# Binder edits against a DUF5329 domain-containing protein from Pseudomonadota

Target sequence: MTVTRFIAALGMSMSMLMLKPLHLQGADSTEHEVRLLIDAIAASRCNFNRNGRQHTAEEAAAHLELKYARAGRHIDSADEFITQLASSSSFTGRPYLMSCEGDTLPAGEWMIDALEQIRAHTQSLDQSTVSG

Starting binder sequence: MKKYTYLNVKIYLVDKDGNQELVQELEFLSEDPQLIQIVKDEIPDADHDDTRQNLFKELPGIDPEKYVGAVIDPVQSIIELPENQ

All structures and binding outcomes here were computed, not measured.

## The binder's second strand and neighbouring helices

Design 1 changed binder leucine 29 to alanine and glutamate 42 to threonine, and was expected to bind far less tightly than the incumbent, then the starting design. No reliable complex emerged. Leu29 had only grazed target Phe6, whereas Glu42 had formed a salt bridge with target Lys67 and hydrogen bonds to His63, Ser89 and Tyr96. Short, neutral threonine probably could not sustain that network.

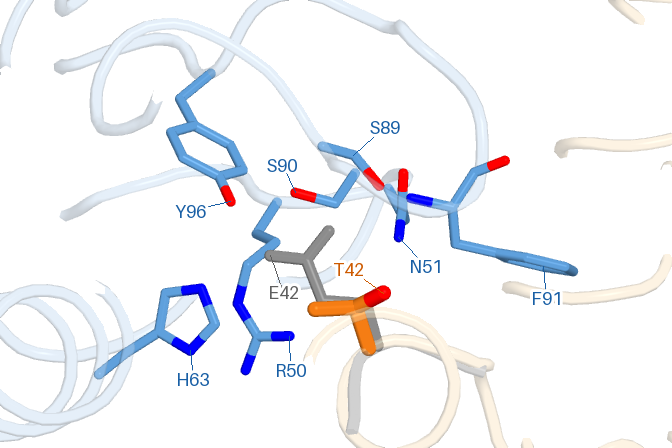
Glutamate 42 to threonine, overlaid on the earlier pose near target His63, Ser89 and Tyr96, with the old side chain gray, the new orange and target residues blue. Only one of the repeated predictions is pictured each time, with dashes for its possible hydrogen bonds; the description keeps to bonds found in a majority of the models.

Design 2, serine 30 to isoleucine with asparagine 54 to glutamate, looked like a much worse binder in the prediction, and its placement was uncertain. Binder Ser30 had lacked a steady contact, while Asn54 had hydrogen-bonded to the backbone of target Asn51. Glutamate cannot donate such a bond, which may have mattered.

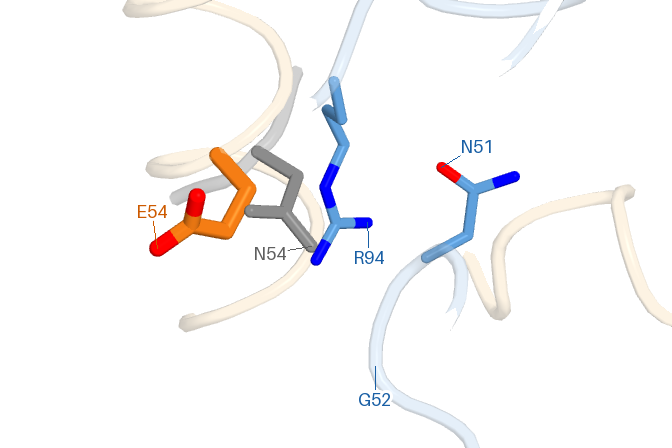
Asparagine 54 to glutamate, with target Asn51, Gly52 and Arg94.

With isoleucine 11 to tyrosine and glutamate 58 to aspartate, predicted binding fell sharply, leaving no trustworthy pose. Binder Ile11 had brushed target Phe91, and Glu58 had paired with target Arg94. Aspartate keeps the charge but might have fallen short, or tyrosine might have crowded its surroundings.

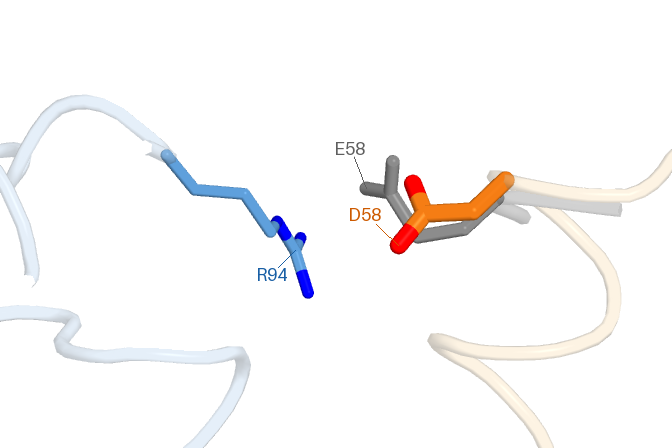
Glutamate 58 to aspartate, overlaid on the earlier pose beside target Arg94.

Design 4, leucine 29 to valine with glutamate 58 to leucine, was expected to bind much more weakly than the incumbent and could not be docked reliably. Leucine cannot form a salt bridge with target Arg94. Binder Leu29's marginal contact offered little explanation, although that edit could not be ruled out.

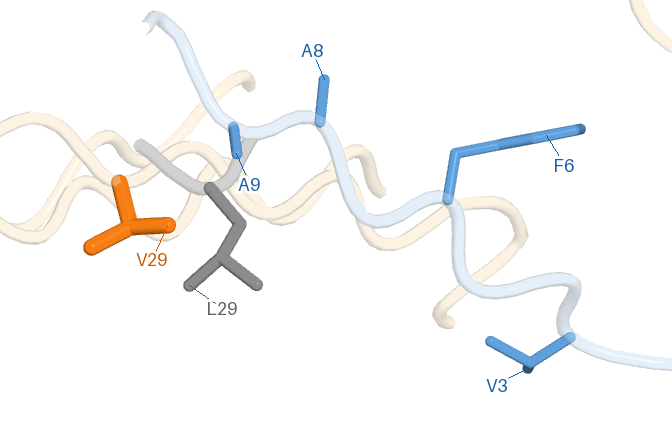
Leucine 29 to valine, with target Val3, Phe6, Ala8 and Ala9.

Design 5, glutamate 27 to aspartate with phenylalanine 28 to glutamate, looked far worse as a predicted binder, with no dependable arrangement. Binder Glu27 had held no lasting contact, but Phe28 had rested against target Phe6 and Phe91. A carboxylate probably suited that aromatic patch poorly.

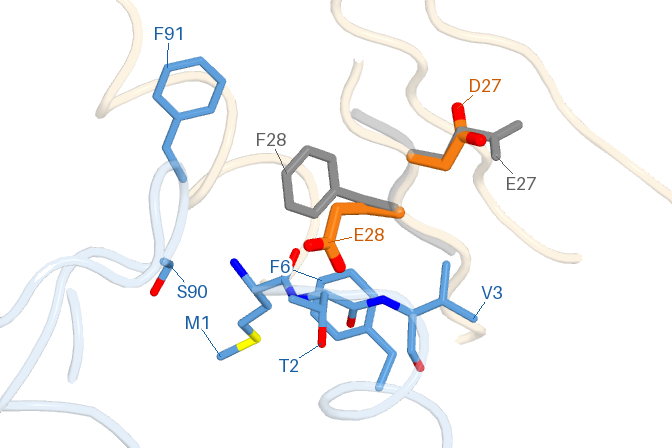
Phenylalanine 28 to glutamate and glutamate 27 to aspartate, overlaid on the earlier pose near target Phe6 and Phe91.

For phenylalanine 28 to tyrosine with glutamine 37 to phenylalanine, modelled binding dropped steeply and the pose was unresolved. Tyrosine added a hydroxyl at the same nonpolar patch, and a bulky ring replaced binder Gln37, which had lain against target Arg70. Either could have been responsible.

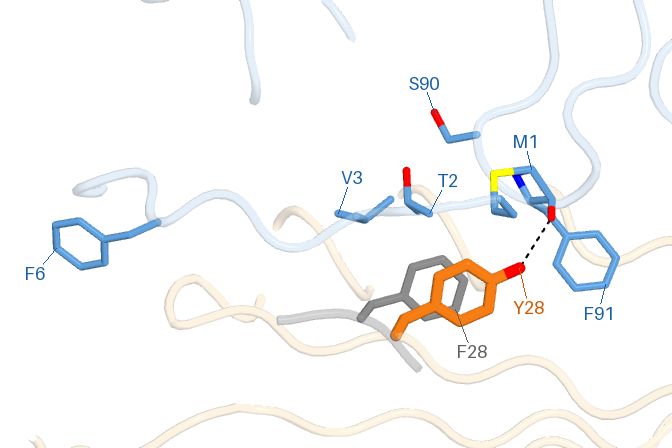
Phenylalanine 28 to tyrosine, with target Phe6, Ser90 and Phe91.

## The target's aromatic patch and Arg70 helix

Design 7, leucine 26 to lysine with glutamine 34 to glutamate, was expected to bind more tightly than the incumbent and replaced it. Binder Leu26 had touched target Phe91, while lysine reached Phe6 as well. Binder Glu34 turned a hydrogen bond with target Arg70 into a salt bridge, and Glu42 gained one with target Arg50. Wider aromatic contact and charge pairing were both plausible contributors.

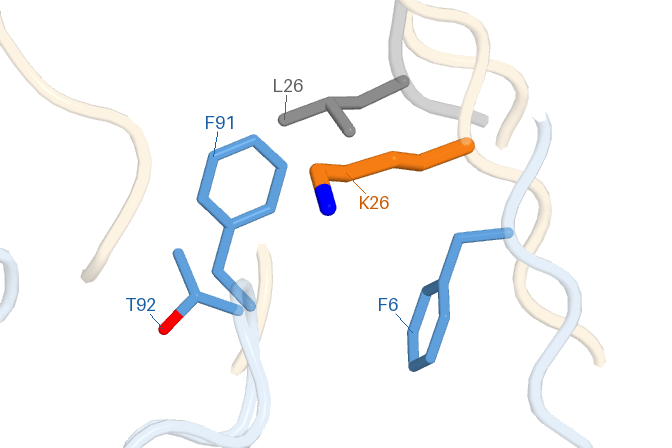
Leucine 26 to lysine, with target Phe6, Phe91 and Thr92.

Design 8, glutamate 25 to valine with glutamate 34 to arginine, looked like a far weaker binder in the model. The pose shifted, and binder position 25 lost its backbone pairing with target Thr4 and Phe6 and its salt bridge to Arg5. Binder Arg34 gave up the salt bridge to target Arg70 and sat near Arg73, where like charges probably repelled.

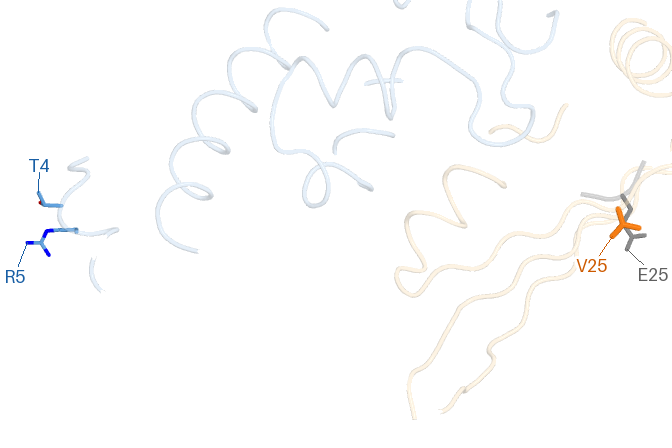
Glutamate 25 to valine, with target Thr4 and Arg5.

With lysine 26 to leucine and leucine 35 to phenylalanine, predicted binding declined greatly. Binder Leu26 still touched both target phenylalanines, and Phe35 kept target Leu10, Ala71 and His74 while adding Gly11. Binder Glu42 lost target Arg50, but the contacts hardly explained so large a decline.

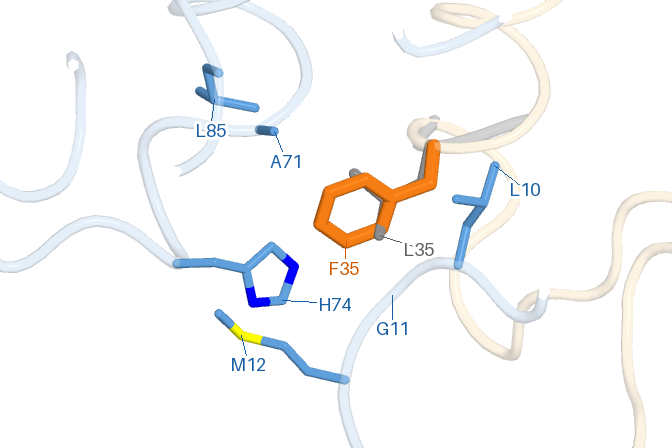
Leucine 35 to phenylalanine, with target Leu10, Gly11, Ala71 and His74.

Design 10, leucine 22 to lysine with aspartate 41 to isoleucine, was expected to bind less tightly than the incumbent. Binder position 22 lost its contact with target Val3. In a shifted pose, binder Ile41 lay against target His63 and Leu66 instead of pairing with Arg70. The new nonpolar contacts apparently did not offset those losses.

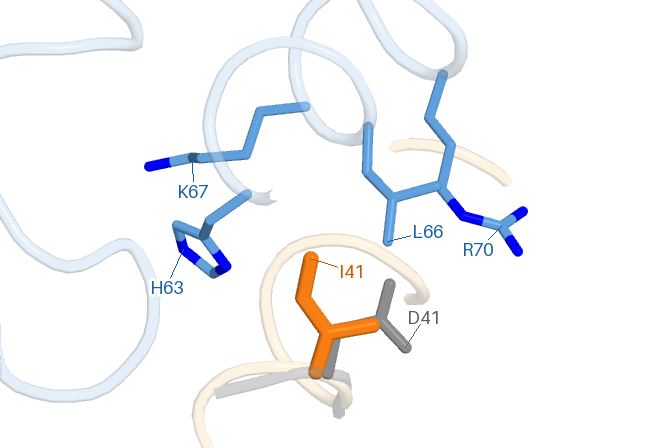
Aspartate 41 to isoleucine, with target His63, Leu66, Lys67 and Arg70.

## The rim of the interface and the strand pairing

Design 11, glutamate 21 to leucine with threonine 51 to isoleucine, looked like a better binder in the prediction and became the incumbent. Binder position 21 lost its contact with target Met1, and Ile51, unlike threonine, just reached target Thr92 and Arg94. Elsewhere, binder Ile11 settled against target Phe91 and Asp45 engaged target Arg50 and Arg53, while Glu42 released target Arg50 and His63. The benefit may therefore have been indirect.

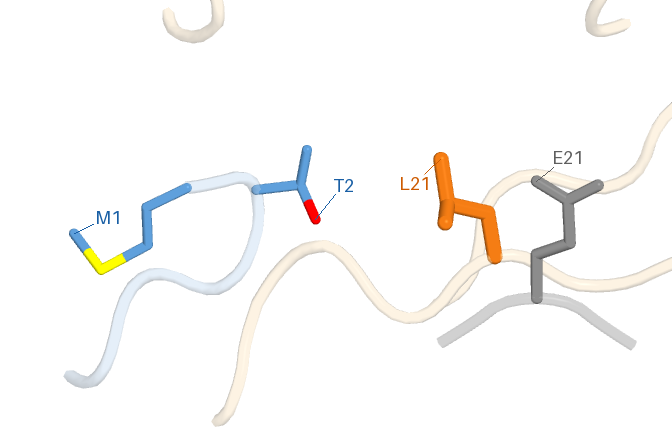
Glutamate 21 to leucine, with target Met1 and Thr2.

For isoleucine 11 to leucine with serine 30 to asparagine, computed binding stayed about level, and the incumbent was kept. Binder Leu11 only skimmed target Phe91, and Asn30 lost serine's hydrogen bond to the backbone of target Leu10. These contacts were either dispensable or offset by binder Glu42 lying closer against target His63 and Tyr96.

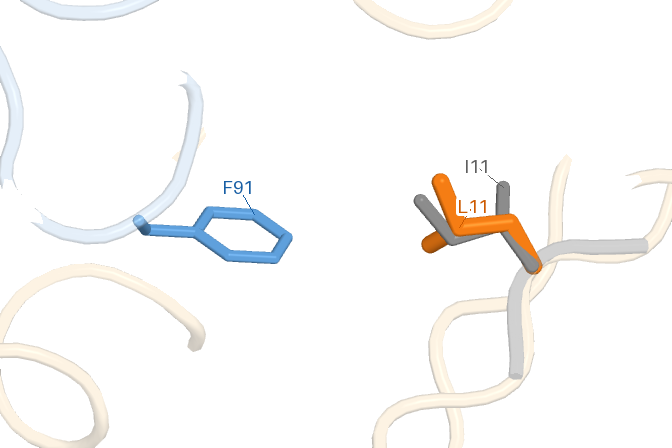
Isoleucine 11 to leucine, beside target Phe91.

Design 13, leucine 29 to valine with isoleucine 36 to phenylalanine, was expected to bind far less tightly than the incumbent. Binder Val29 lost leucine's backbone pairing with target Ala8 and Leu10, and Phe36 lost isoleucine's faint contact with target Leu10. Binder Val9 and Phe28 also left target Phe91, suggesting a disturbance extending from the paired strands to the aromatic patch.

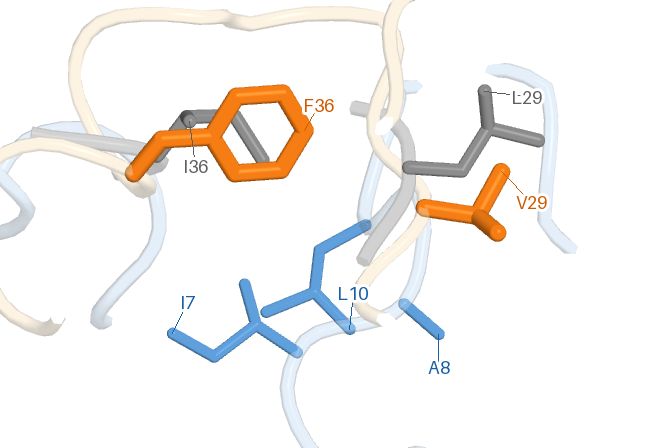
Leucine 29 to valine and isoleucine 36 to phenylalanine, with target Ile7, Ala8 and Leu10.

## The binder's acidic residues and their surroundings

Design 14, lysine 26 to tryptophan with aspartate 41 to alanine, looked much worse as a modelled binder. Binder Trp26 kept both target phenylalanines and added Thr92, but Ala41 lost the salt bridge to target Arg70. The pose moved, and binder Asp45 parted from target Arg50, Arg53 and His55. As in design 10, the result suggested that position 41 needed its charge, though neither design isolated it.

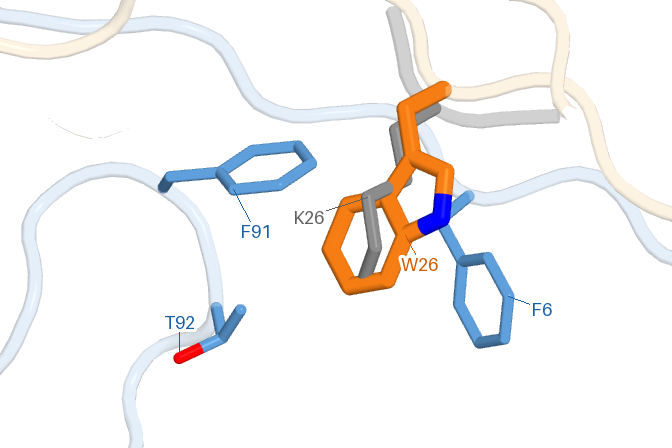
Lysine 26 to tryptophan, with target Phe6, Phe91 and Thr92.

With glutamine 37 to aspartate and aspartate 45 to glycine, predicted binding dropped markedly. Binder Asp37 added a salt bridge to target Arg70, but Gly45 lost the links to target Arg50, Arg53 and His55. Binder Ala46 and Asp47 also lost backbone hydrogen bonds, so removing the carboxylate and adding flexibility probably loosened this whole segment.

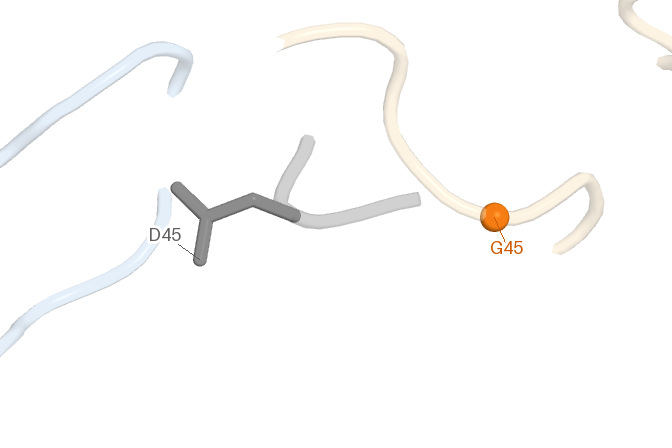
Aspartate 45 to glycine, with the old binder overlaid on the new pose and no target residue close enough to draw.

Design 16, glutamate 25 to lysine with leucine 59 to aspartate, was expected to bind about as well as the incumbent, which stayed. Binder position 25 lost its backbone pairing and position 59 its slight contact with target Thr4, while Asp45 gained a salt bridge to target Arg53. This tolerance at position 25 pointed, tentatively, to Arg34 as the larger problem in design 8.

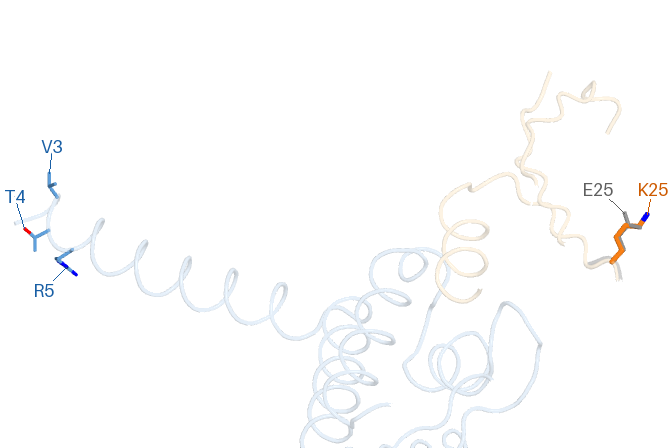
Glutamate 25 to lysine, with target Val3, Thr4 and Arg5.

Design 17, aspartate 50 to asparagine with leucine 59 to tyrosine, looked neither better nor worse in the prediction and was not carried forward. Binder Asn50 stayed against target Asn51 and Gly52 but lost the salt bridge to Arg94, and Tyr59 held no steady contact. Binder Asp45 again paired with target Arg53, perhaps compensating.

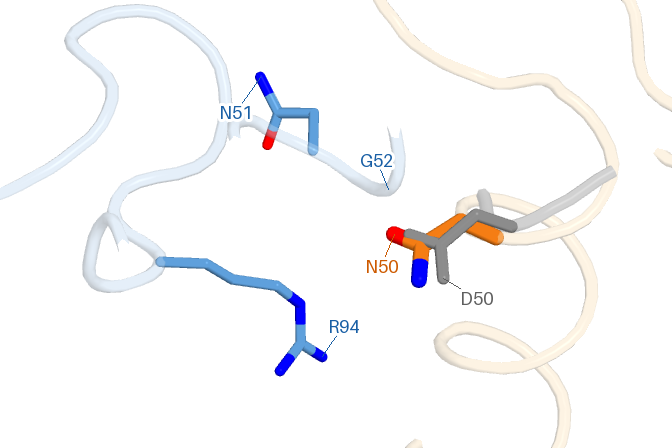
Aspartate 50 to asparagine, with target Asn51, Gly52 and Arg94.

## The interface as a whole

Design 11 was the best overall, with a confidently modelled interface and far better predicted binding than the start. It carried leucine 26 to lysine, glutamine 34 to glutamate, glutamate 21 to leucine and threonine 51 to isoleucine.

Final binder sequence: MKKYTYLNVKIYLVDKDGNQLLVQEKEFLSEDPELIQIVKDEIPDADHDDIRQNLFKELPGIDPEKYVGAVIDPVQSIIELPENQ

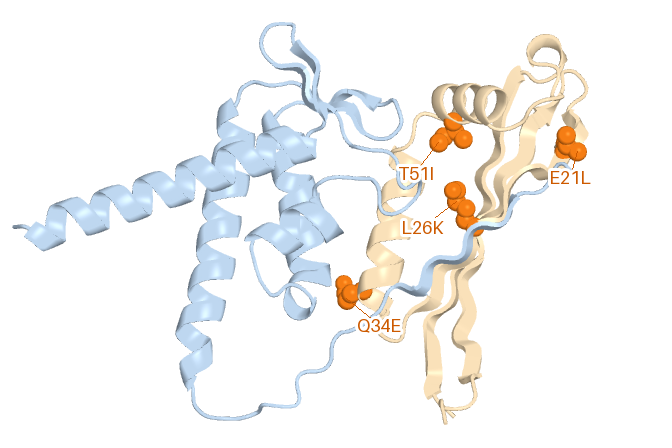
The final complex, with the target pale blue, the binder pale orange and side chains that differ from the start as orange spheres.

The predictions favored a binder strand paired with target residues 4 to 10, and nonpolar side chains around target Phe91, supplied by binder Val9, Phe28, Val39 and Ile43 alongside the long chain of Lys26. They also favored acids facing the target's basic residues: binder Asp32 at Arg73, Glu34 and Asp41 at Arg70, Glu42 at Lys67, and Asp45 at Arg50. Binder positions 25, 50 and 59 appeared more tolerant.

Because edits always came in pairs, the cautions remained inferences. The predictions argued against a positive charge at binder position 34, stripping the acids from 41, 42 or 45, adding polarity at 28, shrinking Leu29, replacing Glu58, or adding aromatic bulk at 26, 35, 36 or 37.